A binder at this site has to cover exposed hydrophobic side chains while accommodating the lysines, arginines and histidines around them. The target is an RNA polymerase sigma-70 region 4 domain-containing protein from Weissella, and the starting design is an 81-residue minibinder. All structures and outcomes here come from computation, not from experiment.

Target sequence: MAISKIFYEYFSGRYSINLKLCDITLNRLNISDATASVYNELKELINRQSETIETTLKVFPKDNQDIITKSYGKDKLTADALAKMYNTTPNHINKVRQKFTQSYKKNGGDVTSHHDILAKLH

Starting binder: SEEVRRRREALDEAVGRITHSLLELLTAGELDEDDVDEFGELTDEYVERGRRLDAFALRVIAEIERALDAADAEEAADAAQ

Here is the predicted structure of the unmutated complex.
């Protein structure tokens, strides 16, 4: 699922690594305008996706924010584990995840793949 | 020197190639968590070492400036005799 991959890469910290690598390349002594444009486009995409994730997340109840961050973070807690933690059902956990995905889309969340941007470099 | 500049440019190009390759691996989606953690740590180390090198260079410049000021003050004191 493409949107769930965006959430995973954001909450697991992969986006932070990608931003640092973009900055390393953009700070090179010699970089073509065409190459710099692609890396700036990738940074802008990462920042847009990150901002939409955070604005979407912040309007959720605090417990649901925790469910989302733990669902997609490095721990990758299952719906069963989260259901036990919150004294609820796995179906409720899955509905929280589904509502987050729907809210990201409703907020205009960008679904462009970072790999598709990098492919412009050949 | 021309040779020094050429070697810096070659190193700069290598940094670009390595960074691009890491971004391709990270964004391709097949990398396991151990490799992601390793690349994240290496990236963080590279950024931190660059920051430390900048701080070291500023400190060296400050030491040179203090030494030049001390030499100027010594000349002024000698001329006053």
């Amino acid at each position: 699922m493409a949107i769930s991959k965006i959430f995973y890469e954001y909450f697991s910290g992969r986006y932070s690594i990608n931003l640092k690598l973009c900055d390393i390349t953009l700070n090179r002594l010699n970089i073509s305008d065409a190459t710099a444009s692609v890396y700036n486009e990738l940074k802008e995409l990462i920042n847009r996706q990150s901002e939409t994730i955070e604005t979407t997340l912040k309007v959720f109840p605090k417990d649901n924010q925790d469910i989302i961050t733990k669902s997609y973070g490095k721990d990758k807690l299952t719906a069963d584990a989260l259901a036990k933690m919150y004294n609820t059902t796995p179906n409720h956990i899955n509905k929280v995840r589904q509502k987050f995905t729907q809210s990201y889309k409703k907020n205009g969340g960008d679904v462009t793949s970072h790999h598709d941007i990098l492919a412009k470099l050949h | 020197s021309e040779e020094v500049r050429r070697r810096r440019e070659a190193l700069d190009e290598a940094v670009g190639r390595i960074t691009h390759s890491l971004l391709e691996l990270l964004t391709a989606g097949e990398l396991d968590e151990d490799d992601v953690d390793e690349f994240g740590e290496l990236t963080d180390e590279y950024v931190e070492r660059g920051r430390r090198l900048d701080a070291f260079a500023l400190r060296v410049i400050a030491e040179i400036e203090r030494a030049l000021d001390a030499a100027d003050a010594e000349e002024a004191a000698d001329a006053a005799q």

## Step 1: position 23

The change is tryptophan in place of Leu23, which lies in the binder's first helix against the target's Asn18, Leu21, Tyr39 and Leu118. The predicted affinity trails that of the starting design. No reliable bound arrangement emerges, perhaps because the indole ring is too large for the space leucine fills. Leu23 stays.

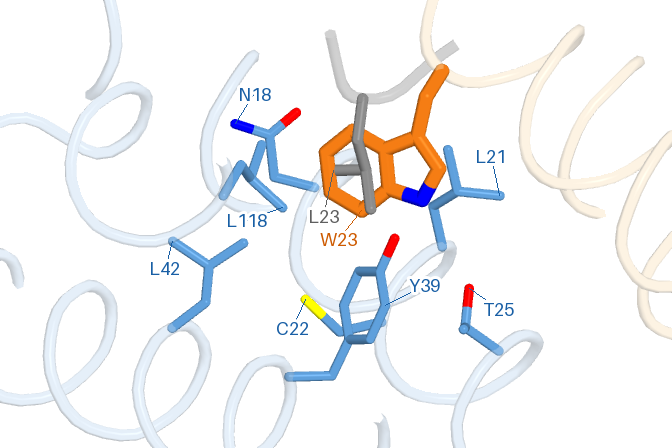
Tryptophan (orange) in place of Leu23 (gray), with target residues in blue, including Asn18, Leu21, Tyr39 and Leu118. In every panel, a dashed line is a polar contact in that particular model; the description keeps to bonds found in a majority of the models.

## Step 2: position 37

This variant has glutamine in place of Asp37, a binder loop residue that forms a salt bridge with the target's Lys74. It is predicted to be neither clearly stronger nor weaker than the starting design. Glutamine finds no lasting partner, which suggests the salt bridge contributes little. Asp37 is retained.

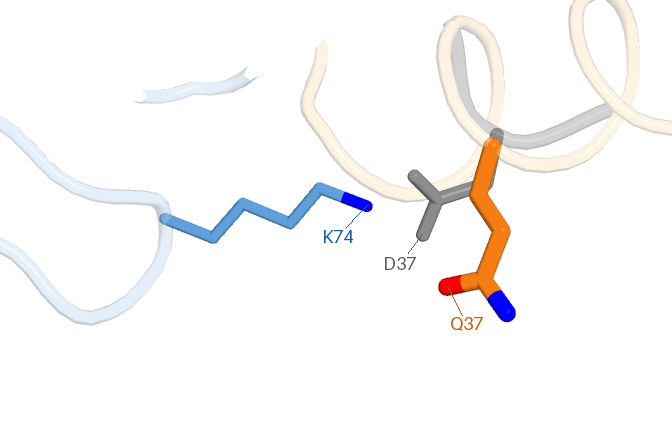
Glutamine in place of Asp37, with the target's Lys74.

## Step 3: position 28

The binder receives lysine in place of Ala28, a loop residue that only grazes the target's Lys5 and His115. The modelled interaction gains strength over the starting design. Lysine rests against His115, plausibly because its long chain spans a gap that alanine cannot. This becomes the best design so far.

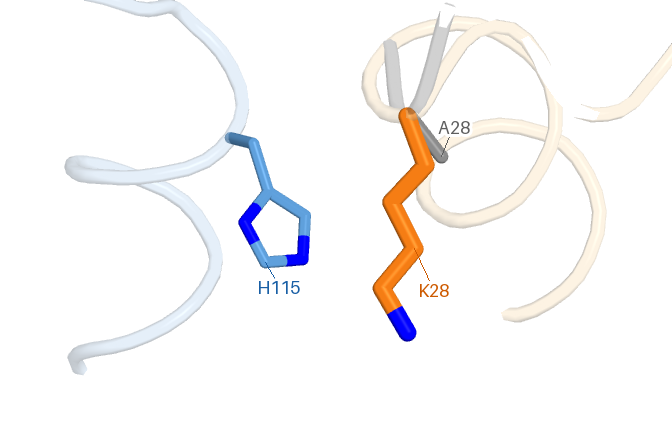
Lysine in place of Ala28, with the target's His115.

## Step 4: positions 26 and 28

The changes are phenylalanine in place of Leu26 and methionine in place of Lys28. Leu26, in the first helix, brushes the target's Glu9, Arg14, Ile17, Asn18 and Leu21, while Lys28 meets its His115. The variant is expected to bind far worse than the best design so far. Its placement is uncertain, and although the aromatic ring may crowd the interface, the two effects cannot be separated. Both changes are dropped.

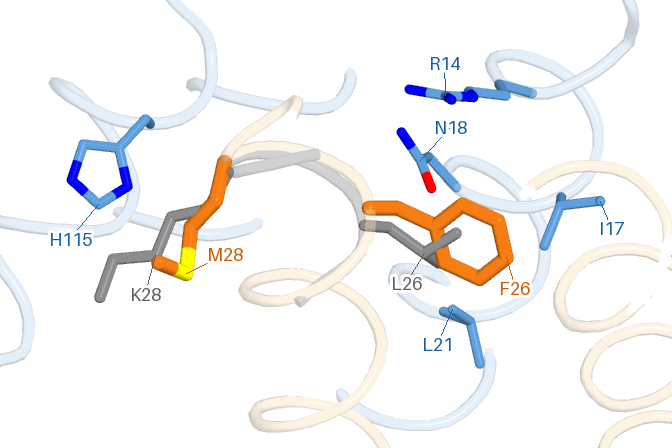
Phenylalanine in place of Leu26 and methionine in place of Lys28, with the target's Arg14, Ile17, Asn18, Leu21 and His115.

## Step 5: positions 19 and 50

This step puts valine in place of Thr19 and serine in place of Gly50. Thr19, in the first helix, touches the target's Leu21 and Ile24 and hydrogen-bonds to its Thr25; Gly50, in the second helix, has no consistent contact. The predicted affinity exceeds that of the best design so far.

Valine keeps the Leu21 and Ile24 contacts without the hydrogen bond, and serine stays clear of the target. A methyl may suit those nonpolar neighbours better than a hydroxyl, or serine may steady the helix. Neither can be credited alone, and both are carried forward.

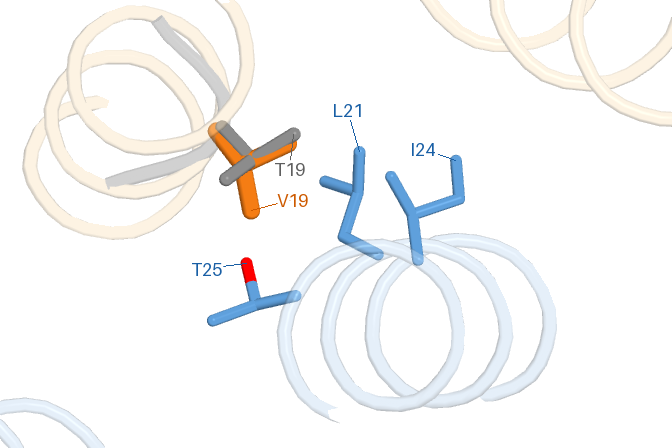
Valine in place of Thr19, with the target's Leu21, Ile24 and Thr25.

## Step 6: position 26

The variant has glutamine in place of Leu26, which lightly contacts the target's Glu9, Arg14, Ile17, Asn18 and Leu21. It is predicted to be a much weaker binder than the best design so far. It has no dependable docking position. Despite its light contacts, leucine may shelter nonpolar surface or support the binder's fold in a way an amide cannot, and it stays.

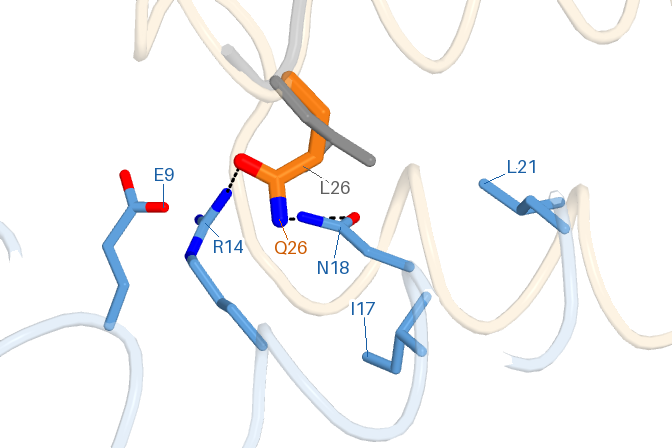
Glutamine in place of Leu26, with the target's Glu9, Arg14, Ile17, Asn18 and Leu21.

## Step 7: position 19

The change is aspartate in place of Val19, which sits against the target's Leu21 and Ile24. The modelled interaction loses a great deal of strength against the best design so far. The complex is poorly defined, probably because burying a carboxylate among hydrocarbons strips it of water without supplying a partner. Val19 remains.

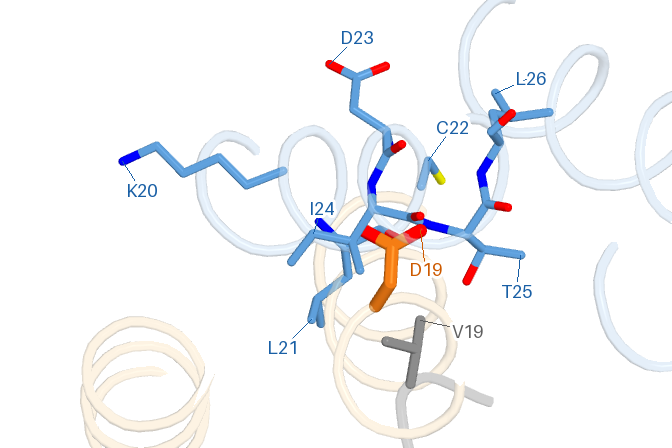
Aspartate in place of Val19, overlaid on the earlier design's pose, near the target's Leu21, Ile24 and Thr25.

## Step 8: position 40

The binder receives leucine in place of Gly40, a loop residue just within reach of the target's Ile17. The variant is expected to bind far worse than the best design so far.

Leucine meets the target's Ile17, Lys20 and Leu21, and the binder's Val19 and Leu26 gain contacts. However, its Thr27 parts from the target's His114 and His115, and its Lys28 from His115. The added bulk may lever the binder away from the histidines or distort a loop that needs glycine's flexibility. Gly40 stays.

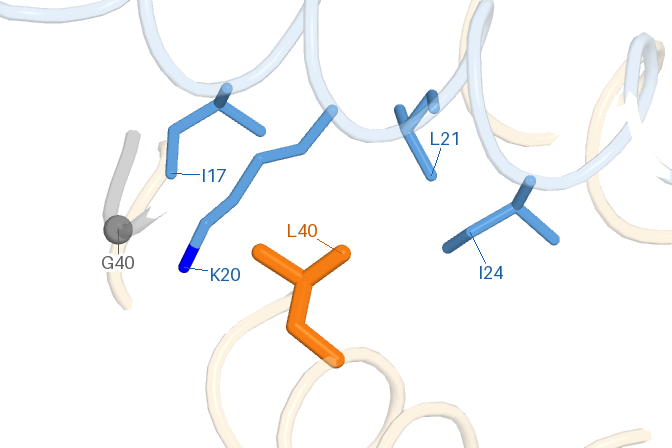
Leucine in place of Gly40, with the old binder overlaid on the new pose, near the target's Ile17, Lys20 and Leu21.

## Step 9: position 23

This step puts glutamate in place of Leu23, which nestles among the target's Asn18, Leu21, Tyr39 and Leu118. The predicted affinity falls far below that of the best design so far, and no convincing complex forms. Taken with the tryptophan result, this suggests a pocket that needs a side chain both nonpolar and moderate in size. Leucine is kept.

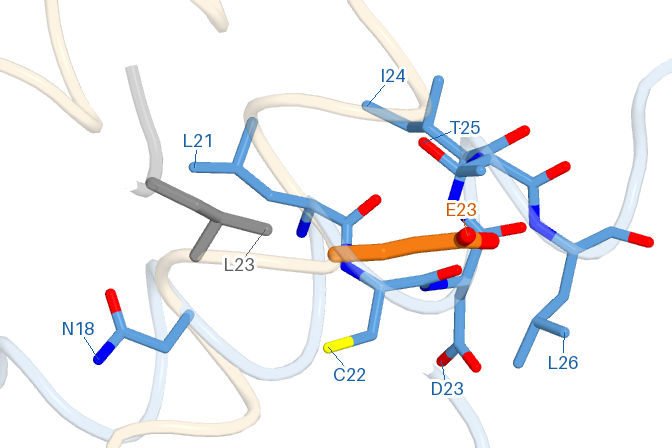
Glutamate in place of Leu23, overlaid on the earlier design's pose, near the target's Asn18 and Leu21.

## Step 10: position 12

The variant has threonine in place of Asp12. This first-helix aspartate lies against the target's Arg28 and Leu29, forms a salt bridge and a backbone hydrogen bond with Arg28, and hydrogen-bonds to the backbone of Leu29 and Asn30. The variant is predicted to be much weaker than the best design so far. Its position on the target is unresolved, likely because a neutral hydroxyl cannot sustain the carboxylate's network. Asp12 stays.

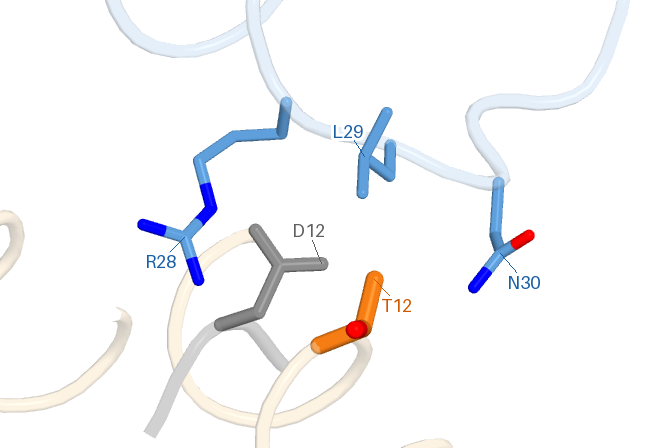
Threonine in place of Asp12, with the target's Arg28, Leu29 and Asn30.

## Step 11: position 22

The change is tyrosine in place of Leu22, a first-helix residue resting on the target's Leu21. The modelled interaction loses much of its strength against the best design so far.

Tyrosine only skims Leu21. The binder's Phe39 now meets that leucine and its Thr27 makes a backbone hydrogen bond to the target's Lys5, but Thr43 leaves Leu21 and Glu24 loses its hydrogen bond to the target's His115. The ring seems to disturb the surrounding fit, and Leu22 is retained.

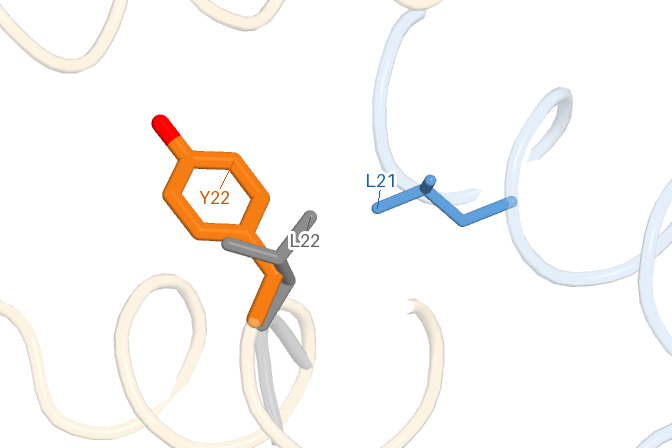
Tyrosine in place of Leu22, with the target's Leu21.

## Step 12: position 15

The binder receives isoleucine in place of Val15, a first-helix residue at the fringe of the target's Ile24. The variant is expected to bind about as well as the best design so far. Isoleucine makes the same glancing contact, so its extra carbon apparently buries little. Val15 stays.

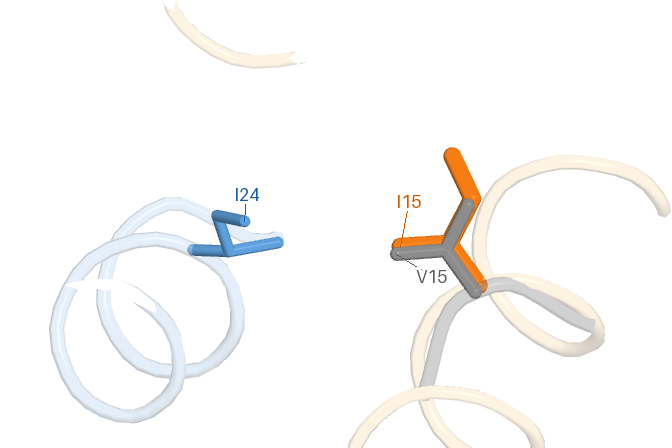
Isoleucine in place of Val15, with the target's Ile24.

## Step 13: positions 19 and 26

This step puts isoleucine in place of Val19 and histidine in place of Leu26. Val19 contacts the target's Leu21 and Ile24, while Leu26 grazes its Glu9, Arg14, Ile17, Asn18 and Leu21. The predicted affinity trails far behind that of the best design so far, with no trustworthy pose. Histidine is a plausible cause, since the other variants lacking Leu26 also fare badly, but isoleucine is not tested alone. Neither is kept.

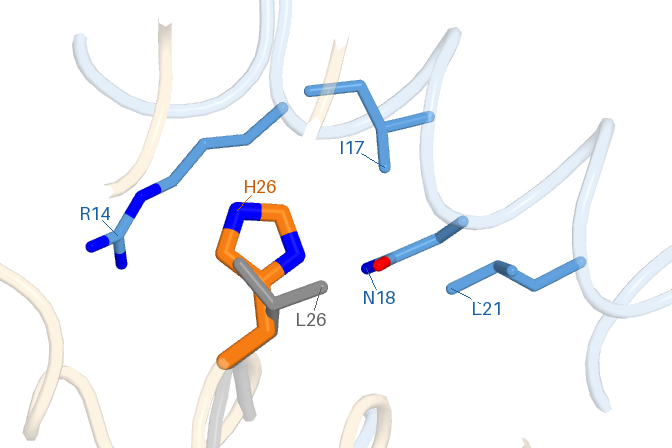
Histidine in place of Leu26, with the target's Arg14, Ile17, Asn18 and Leu21.

## Step 14: position 12

The variant has methionine in place of Asp12, which pairs with the target's Arg28 and bonds to the backbone of its Leu29 and Asn30. It is predicted to be a far weaker binder than the best design so far. No clear binding mode appears. Like threonine, methionine lacks the carboxylate that this loop seems to need, and Asp12 remains.

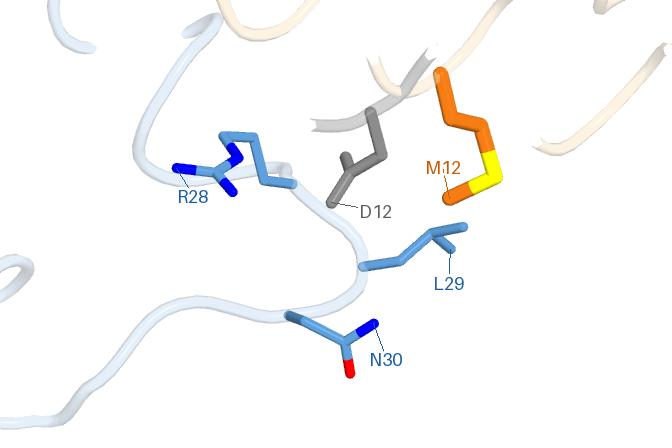
Methionine in place of Asp12, overlaid on the earlier design's pose, near the target's Arg28, Leu29 and Asn30.

## Step 15: positions 19 and 33

The changes are tyrosine in place of Val19 and glutamine in place of Glu33. Val19 adjoins the target's Leu21 and Ile24; Glu33, in the loop, hydrogen-bonds to its Tyr8 and forms a salt bridge with its Lys76. The modelled interaction weakens sharply against the best design so far, and the binder cannot be placed reliably. Crowding by the ring, loss of the charge, or both could be responsible. Both changes are dropped.

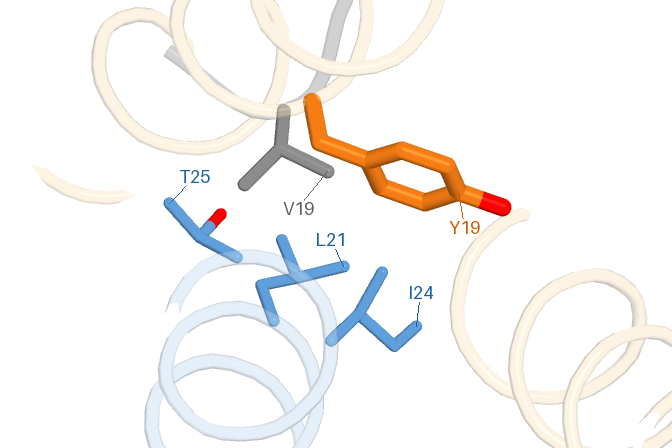
Tyrosine in place of Val19, with the target's Leu21, Ile24 and Thr25.

## Step 16: position 40

The binder receives methionine in place of Gly40, which has only marginal contact with the target's Ile17. The variant is expected to bind far worse than the best design so far. Methionine reaches the target's Gly13, but the binder's Glu24 loses its hydrogen bond to His115 and its Thr43 parts from Lys20. As with leucine, a bulky side chain here seems to upset contacts elsewhere, so glycine stays.

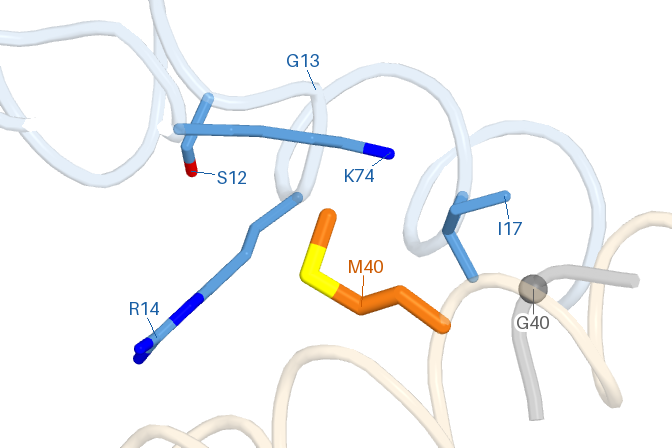
Methionine in place of Gly40, with the target's Gly13, Arg14 and Ile17.

## Step 17: positions 28 and 43

This step puts alanine in place of Lys28 and valine in place of Thr43. Both are loop residues, Lys28 touching the target's His115 and Thr43 its Lys20 and Leu21. The predicted affinity roughly equals that of the best design so far.

Alanine only brushes the target's Lys5, valine keeps threonine's contacts, and the binder's Val19 reaches the target's Thr25. Valine may offset the loss of lysine, or lysine may matter less by now. Neither change is adopted.

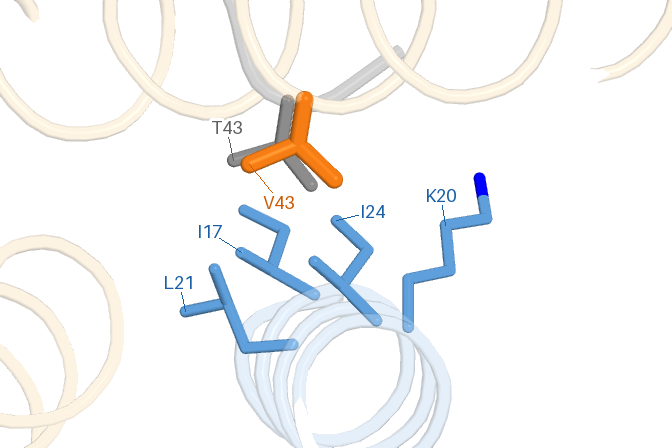
Valine in place of Thr43, with the target's Lys20 and Leu21.

## Step 18: position 31

The variant has tyrosine in place of Leu31, a loop residue in faint contact with the target's Arg14. It is predicted to be a much stronger binder than the best design so far.

Tyrosine lies against the target's Met1, and the binder shifts position. Its Val19 gains the target's Thr25, and its Leu26 settles against Arg14 with a backbone hydrogen bond. Its Lys28, Val36 and Asp37 lose His115, Arg14 and Lys74, respectively. Aromatic rings pair well with methionine, but the gain probably reflects the whole new arrangement. Tyr31 is kept.

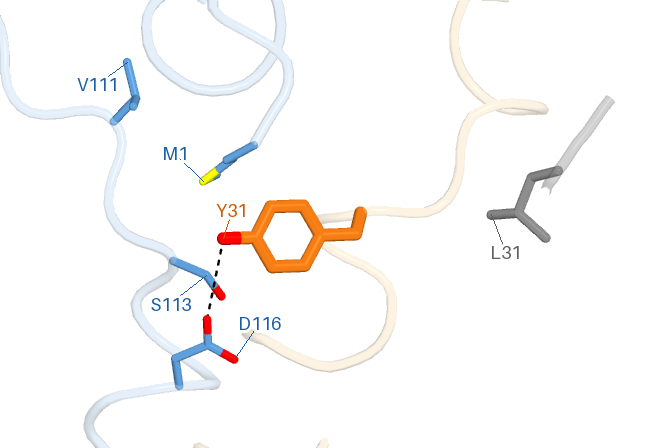
Tyrosine in place of Leu31, with the old binder overlaid on the new pose, near the target's Met1, Val111, Ser113 and Asp116.

## The resulting design

The best design overall comes from step 18 and differs from the start at Val19, Lys28, Tyr31 and Ser50. It is predicted to bind far better than the start, with a confidently modelled interface.

Final binder: SEEVRRRREALDEAVGRIVHSLLELLTKGEYDEDDVDEFGELTDEYVERSRRLDAFALRVIAEIERALDAADAEEAADAAQ

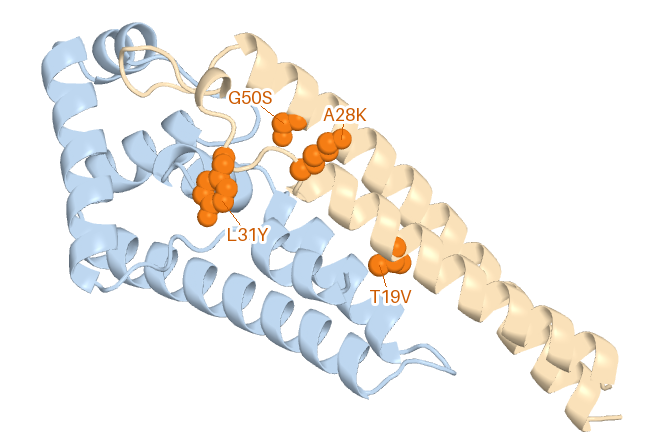
The final complex, with the target pale blue, the binder pale orange and the side chains that differ from the start as orange spheres.

## What this target wants

The predictions favor a first helix anchored by Asp12, whose carboxylate engages the target's Arg28 and the adjoining backbone. Along that helix they favor compact aliphatic side chains: Val19 and Leu22 on the target's Leu21, Leu23 between its Leu21, Tyr39 and Leu118, and Leu26 beside its Arg14.

In the binder's loop they favor tyrosine at 31, next to the target's Met1. In the resulting pose, the binder's Leu42, Tyr46, Val47 and Ser50 cover the target's Tyr8, and its Leu58 and Ile61 meet the target's Ile17 and Leu21, respectively. The binder's Asp35, Glu41, Asp54 and Glu65 pair with the target's basic residues. These contacts are modelled but not tested individually.

Judging from changes made before the pose shifts, the predictions argue against charge at 19 or 23, large rings at 22 or 23, glutamine at 26, loss of the carboxylate at 12, and bulk at 40, even when that bulk adds contacts.